Q: What are the target and the starting design, and how do they fit together?

A: The target is a DUF6998 domain-containing protein from an Altiarchaeales archaeon: MESKQSIQKTFNEAQKQIKKLWKIQNKLSKLTTEKGDPYNRSLRILPDFVEAYACDRFNLKLSKNRNEPGYDCIDDDNKKYQIKYTVLKSKNGKERFSSYINNLKLDKFDYLIIVILNEKYEIKEVYKIPSNDLRNKKLYKFLSKDETTFKIGQAIEELRSSEYKVKR

The starting design is a 75-residue minibinder: SIADELARRSKELDRLIDEQGDVEALYVYIKFLLAFIAGRDELDVEFRGRSYHLRSMEEMLRFSDMMIEDLRRRQ

Folding the sequences together gives this model.
């Protein structure tokens, strides 16, 4: 079992290297955007990064059935977790929100983890929400009728003052 | 320890990747770091046109050694 200190050092290193990849992919994507989709490769790393963070932070294990829709990880009590992220943009001290959390299947997980990163890919805010609370409490007004979309941009101020905010 | 073995290889990979600007190697290096954090014991990677299924952290460390040799030969 690896020490918490060594995992933290590895996390810091991964974050540094992801920032480098993002810079290189942005440079390359300006050269190839009209012909293909290579600039999205750095964005494919962000789900893996957030997933690794959540597994470490919440002591989760990746699901063996990675193609099973509806959740990403499980804890020691077999509770199922879906991990989602969004990038929060800020201009002149104003936060810009138009982000949605999509592709939810509320009957397939027990907890939703939402990780908010800034434009430098630093983790700023983390929320842990029971799936039933999305459906049955004050958060349901931010859920689409088909329950597949959560309007994080509208919900964020309420989440910041809620019991769902994970302390640092 | 596995952490010490990873740290040693990470220092050399970081240096060689930076010197050469090797995006493919950077991608694989990041995947190894994330696998370690998540506690993965298996990983699929593509490198230099070949696909590999790594079945343990020891295999990932040995693959890291192969990557270092590849990067040194390309200098």
């Amino acid at each position: 079992m690896e020490s918490k200190q060594s995992i933290q050092k590895t996390f810091n290193e991964a974050q540094k290297q992801i920032k480098k990849l993002w810079k290189i992919q942005n440079k390359l994507s300006k050269l190839t955007t009209e012909k293909g989709d290579p600039y999205n490769r750095s964005l494919r790393i962000l789900p893996d990064f957030v997933e690794a963070y959540a597994c470490d932070r919440f002591n989760l294990k990746l699901s063996k059935n990675r193609n099973e829709p509806g959740y990403d990880c499980i804890d020691d009590d077999n509770k199922k977790y879906q991990i989602k992220y969004t990038v929060l943009k800020s201009k002149n001290g104003k936060e810009r929100f138009s982000s949605y959390i999509n592709n939810l299947k509320l009957d397939k997980f027990d907890y939703l983890i939402i990780v908010i990163l800034n434009e430098k890919y630093e983790i700023k805010e983390v929320y842990k929400i029971p799936s039933n609370d999305l459906r049955n409490k004050k958060l349901y007004k931010f859920l689409s009728k088909d329950e597949t979309t959560f309007k994080i941009g509208q919900a964020i101020e309420e989440l910041r003052s809620s019991e769902y905010k994970v302390k640092r | 320890s596995i952490a010490d073995e990873l740290a040693r290889r990470s220092k050399e990979l970081d240096r060689l990747i930076d010197e050469q600007g090797d995006v493919e190697a950077l991608y694989v290096y990041i995947k190894f770091l994330l696998a370690f954090i998540a506690g993965r014991d298996e990983l699929d990677v593509e490198f230099r046109g070949r696909s590999y299924h790594l079945r343990s952290m020891e295999e990932m460390l040995r693959f890291s050694d192969m990557m270092i040799e590849d990067l040194r030969r390309r200098q």

All structures and binding outcomes here are computed, not measured. The binder's second helix lies against a mostly helical target surface that includes Phe11, Leu21 and Ile45. Its first helix runs alongside, pairing acidic side chains with the target's Lys16 and Lys20.

Q: Binder Asp22 sits in a loop, with no steady target contact. Is D22A worth synthesizing for tighter binding?

A: Probably not; predicted binding looks unchanged, so the start remains the running best. Alanine makes no steady contact either, which probably explains the indifference, although binder Leu34 picks up the target's Ile45 and Ala52.

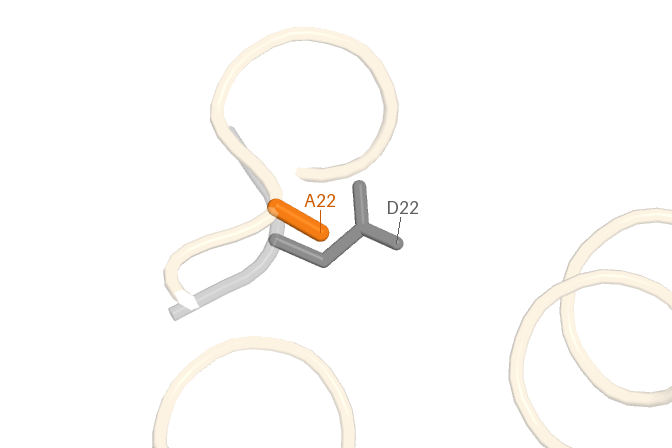
D22A has no target residue near enough to draw; close-ups show old side chains in gray, new ones in orange and target residues in blue. Here and below, any dashes link polar atoms that lie close in one sampled model; the description keeps to bonds found in a majority of the models.

Q: Leu26, in the binder's second helix, rests against the target's Gln17, Lys20 and Leu21. Does L26E loosen the hold?

A: Yes, the predicted hold is far weaker. No reliable pose emerges, so the new contacts are unknown. Burying a charge beside Leu21 probably costs more than pairing with Lys20 could repay.

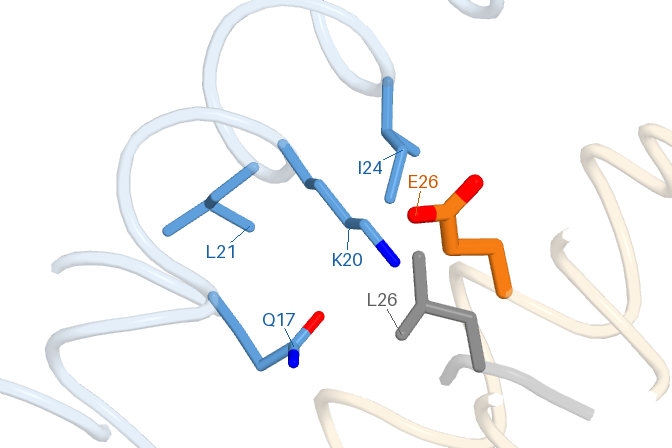
L26E with target Gln17, Lys20, Leu21 and Ile24.

Q: Further along that helix, Phe36 covers the target's Glu2, Ile7 and Thr10. Would F36P bind less well than the running best?

A: Yes, less well by prediction, and its placement is uncertain. Proline gives up the broad aromatic face and lacks the backbone NH that a helix uses for hydrogen bonding; either could matter.

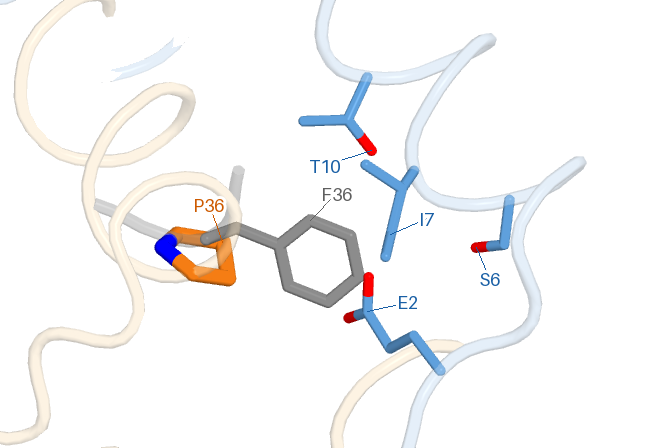
F36P with target Glu2, Ser6, Ile7 and Thr10.

Q: Leu6, in the binder's first helix, only grazes the target's Thr10. Does L6A give better affinity?

A: No, predicted affinity is poorer, with no dependable pose. So small a contact hardly explains this. Leucine may help brace the binder's own helices.

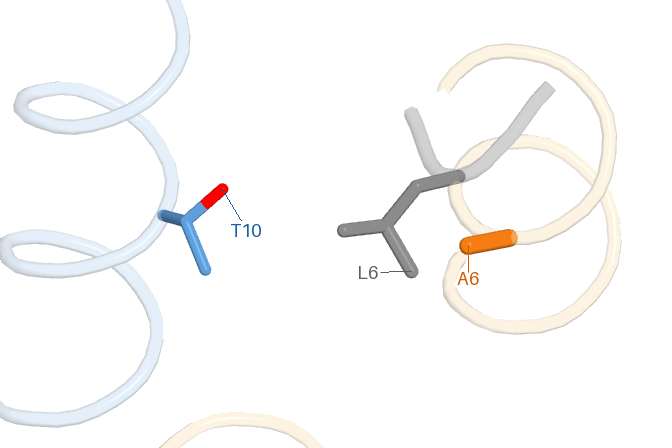
L6A with target Thr10.

Q: L26F puts a ring where the binder's leucine meets target Gln17, Lys20 and Leu21. Is it worth making?

A: No, it is predicted to bind worse. The model cannot place it with confidence. Phenylalanine keeps the site nonpolar, so its larger, flatter shape is the likely difficulty.

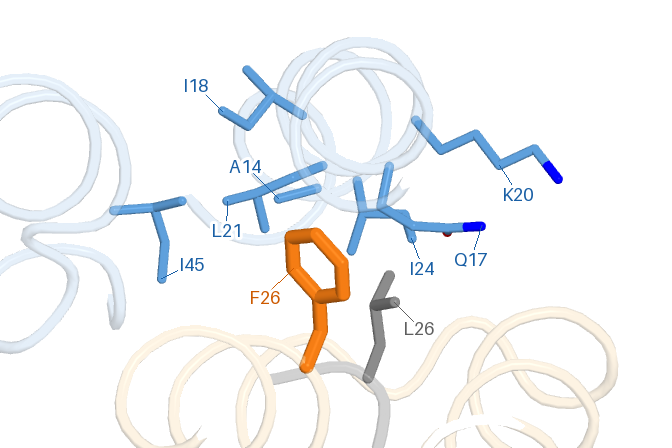
L26F amid target residues including Gln17, Lys20, Leu21 and Ile24.

Q: Leu34, in the binder's second helix, lies against the target's Asp48 and Phe49. Does L34E reduce the hold?

A: Yes, the computed hold drops sharply, and no trustworthy pose remains. Glutamate would put a negative charge beside Asp48 and take nonpolar cover from Phe49, both plausible penalties.

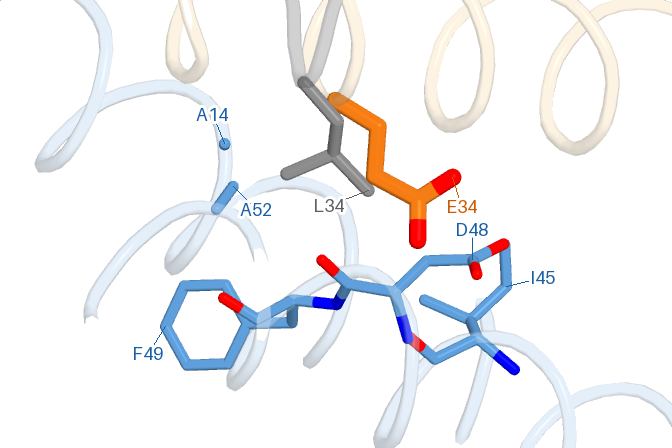
L34E, overlaid on the earlier pose, with target Ala14, Ile45, Asp48, Phe49 and Ala52.

Q: Ile30, on the same helix, nestles among the target's Gln17, Ile18, Leu21 and Ile45. Would I30Y bind less well?

A: Yes, it is expected to bind far less well. Its position on the target is unresolved. This largely nonpolar pocket probably has no room for a long ring tipped with a hydroxyl.

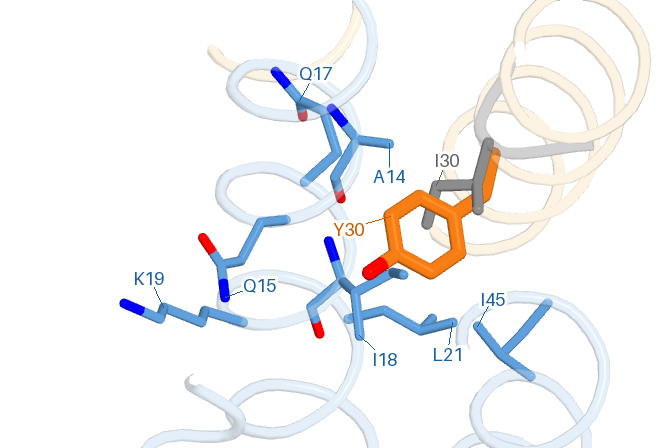
I30Y, overlaid on the earlier pose, amid target residues including Gln17, Ile18, Leu21 and Ile45.

Q: L26M offers a flexible chain in place of the binder leucine touching target Gln17, Lys20 and Leu21. Does affinity improve?

A: No, modelled affinity is poorer, without a convincing pose. Methionine is nonpolar and similar in size, which suggests that leucine's branched shape matters here.

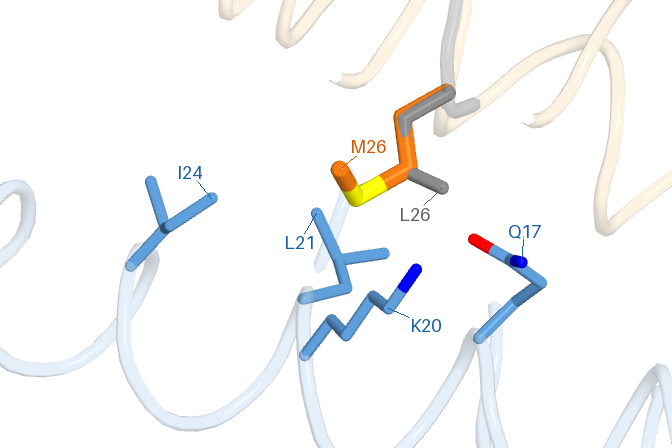
L26M with target Gln17, Lys20, Leu21 and Ile24.

Q: Asp14, in the binder's first helix, forms salt bridges with the target's Lys16 and Lys20 and a hydrogen bond with Gln17, while sitting near the like-charged Glu13. Is D14E worth synthesizing?

A: No, the prediction is weaker binding. The pose is too uncertain to read. The charge is preserved, so the extra carbon may push the carboxylate out of register with its partners.

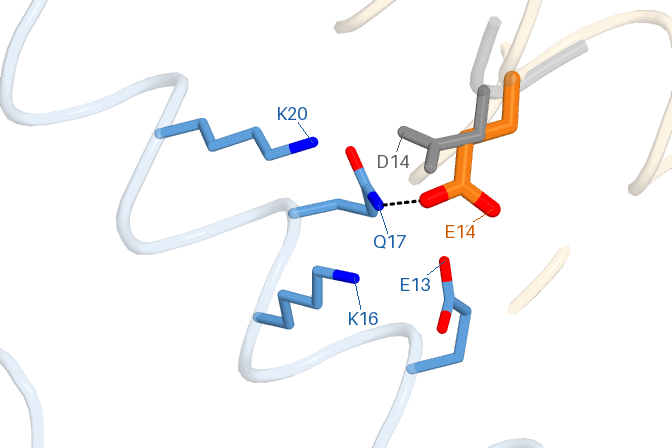
D14E with target Glu13, Lys16, Gln17 and Lys20.

Q: Tyr27, in the binder's second helix, leans on the target's Ile45. Does Y27W weaken the grip?

A: Yes, the predicted grip is weaker, and the variant has no well-defined placement. Tryptophan's double ring may be too wide for the space beside Ile45.

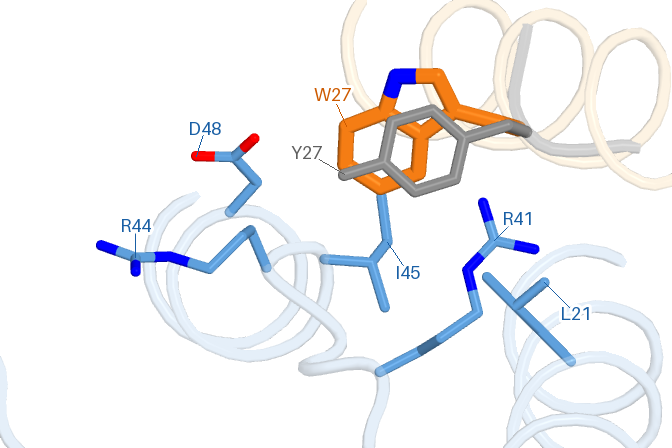
Y27W with target Leu21, Arg41, Arg44, Ile45 and Asp48.

Q: L26Y sets a tyrosine where the binder's leucine contacts target Gln17, Lys20 and Leu21. Would it bind less well than the running best?

A: Yes, less well in the prediction, again with no reliable pose. Glutamate, phenylalanine, methionine and tyrosine all fall short here, so the site appears to want a compact, branched, nonpolar side chain.

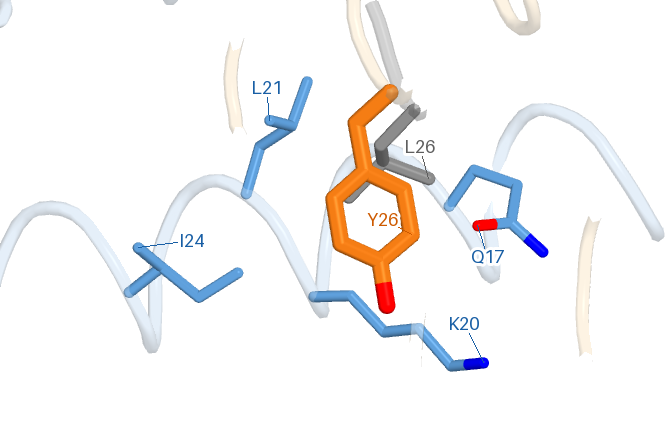
L26Y with target Gln17, Lys20, Leu21 and Ile24.

Q: Tyr29, in the binder's second helix, hydrogen-bonds to the target's Glu13 and rests on Gln17. Does Y29F give better affinity?

A: Yes, predicted affinity is better, and this variant becomes the running best. The ring stays against Gln17 while the hydrogen bond disappears. Perhaps that bond never repays the cost of stripping water from the hydroxyl, though the contacts alone do not explain the gain.

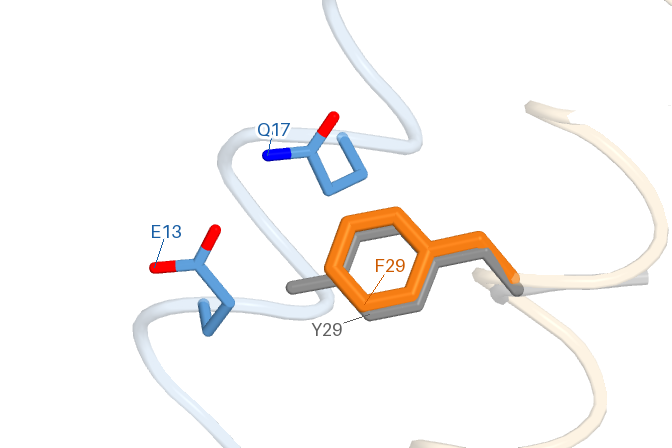
Y29F with target Glu13 and Gln17.

Q: Ile37, late in that helix, touches the target's Thr10, Phe11 and Ala52. Is I37V, added to Y29F, worth making?

A: Yes, likely worth it: predicted binding is far better, and Y29F/I37V is now the running best. Valine keeps those contacts and adds the target's Ile7. Binder Leu34 reaches target Ala14, binder Ala38 makes a backbone hydrogen bond with target Leu62, and the starting salt bridge from binder Lys31 to target Asp48 reappears. Having one carbon fewer probably lets the helix settle closer.

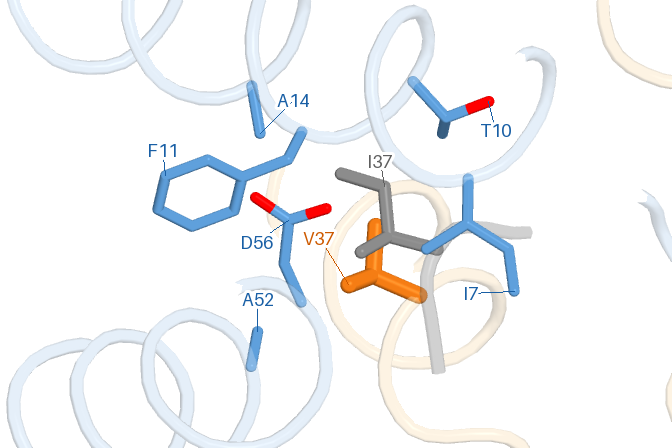
I37V amid target residues including Ile7, Thr10, Phe11 and Ala52.

Q: Binder Asp14 still engages the target's Lys16, Gln17 and Lys20, close to Glu13. Does D14I reduce the hold?

A: Yes, the modelled hold is greatly reduced, with no credible pose. Isoleucine avoids repulsion from Glu13 but cannot form salt bridges. Taken with D14E, this suggests that both the charge and the short reach of aspartate count.

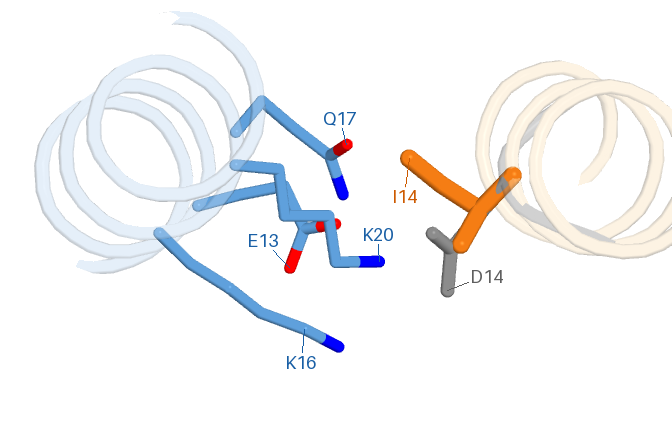
D14I, overlaid on the earlier pose, with target Glu13, Lys16, Gln17 and Lys20.

Q: Ile2, at the start of the binder's first helix, just brushes the target's Glu2. Would I2D bind less well?

A: Yes, far less well by prediction. The new Asp2 and the neighboring Ala3 both make backbone hydrogen bonds to target Glu2, but two negative charges now sit close together, and binder Ala38 loses its bond to target Leu62. Repulsion may shift the binder enough to outweigh the added bonds.

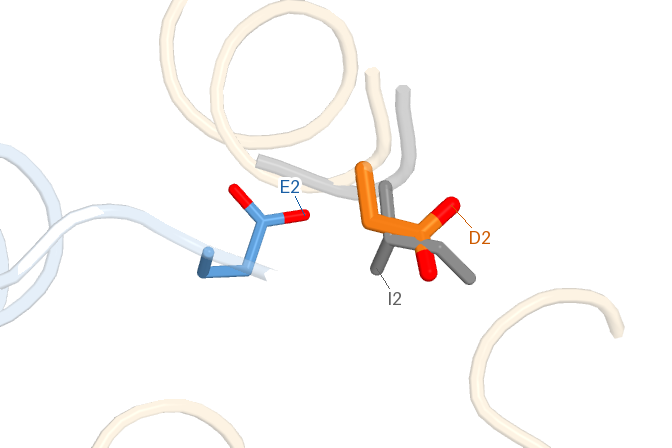
I2D with target Glu2.

Q: Ala38, at the end of the binder's second helix, touches the target's Leu62 and bonds to it backbone to backbone. Does A38S give better affinity than the running best?

A: Yes, computed affinity improves, making Y29F/I37V/A38S the running best. Serine keeps the backbone bond, shifts its packing to the target's Glu51, and hydrogen-bonds to Glu51 and the backbone of Ala52. Binder Leu34 also gains target Phe11. A small hydroxyl seems to suit this spot, reaching polar partners with little added bulk.

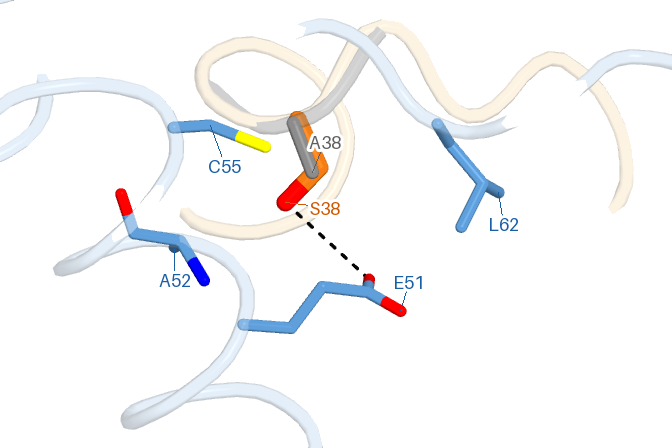
A38S with target Glu51, Ala52, Cys55 and Leu62.

Q: Binder Val37 sits among the target's Ile7, Thr10, Phe11 and Ala52. Is V37E worth synthesizing?

A: No, it is predicted to bind far worse, and the model finds no firm placement. Glutamate would force a longer, charged side chain into a mostly nonpolar pocket that seems to prefer valine even over isoleucine.

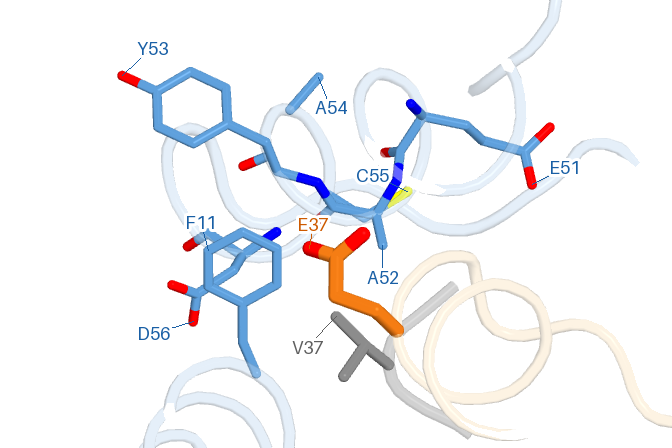
V37E, overlaid on the earlier pose, amid target residues including Phe11, Glu51, Ala52 and Asp56.

Q: Binder Phe36 still lies across the target's Glu2, Ile7 and Thr10. Does F36M loosen the hold?

A: Yes, the expected hold is much weaker, and the pose is uncertain. Methionine suits helices well, so its result alongside proline's points to the missing aromatic ring as the shared cause.

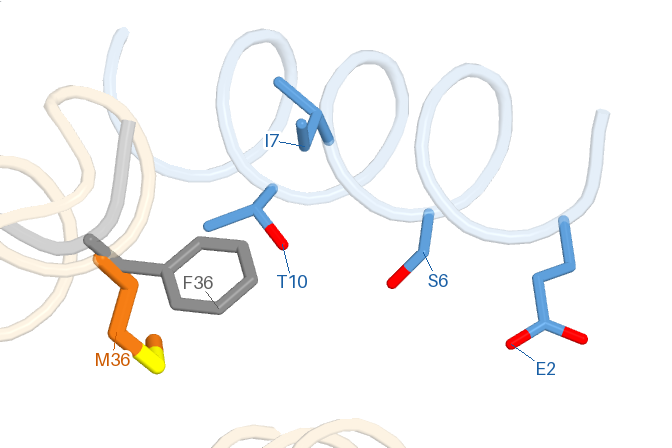
F36M with target Glu2, Ser6, Ile7 and Thr10.

Q: Which design comes out best overall?

A: Y29F/I37V/A38S has a confidently modelled interface and is predicted to bind far better than the start. Its sequence is: SIADELARRSKELDRLIDEQGDVEALYVFIKFLLAFVSGRDELDVEFRGRSYHLRSMEEMLRFSDMMIEDLRRRQ

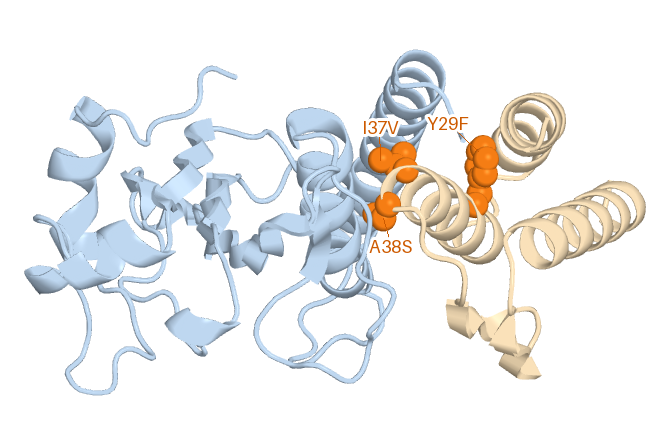
The final complex, with the target pale blue, the binder pale orange and side chains that differ from the start as orange spheres.

Q: What does this target want from a binder?

A: The predictions favor a closely fitted, nonpolar face on the binder's second helix. Leu26 and Ile30 supply branched side chains around the target's Leu21, Leu34 covers Phe11 and Phe49, and the small Val37 fits between Ile7 and Ala52. Rings are favored at binder positions 27, 29 and 36: tyrosine over tryptophan at 27, and phenylalanine at the other two.

Around that face, the predictions favor short polar side chains, with binder Asp14 meeting the target's Lys16, Gln17 and Lys20, and binder Ser38 meeting Glu51 and the Ala52 backbone. Binder Asp18, Lys31, Arg40 and Asp41 also form salt bridges in the final model, though no variant tests them.

They disfavor acidic side chains at binder positions 2, 26, 34 and 37, bulky rings at 26 and 30, and trimming Leu6 to alanine. Even mild replacements such as L26M and D14E lower predicted binding, so length and shape appear to matter along with chemistry.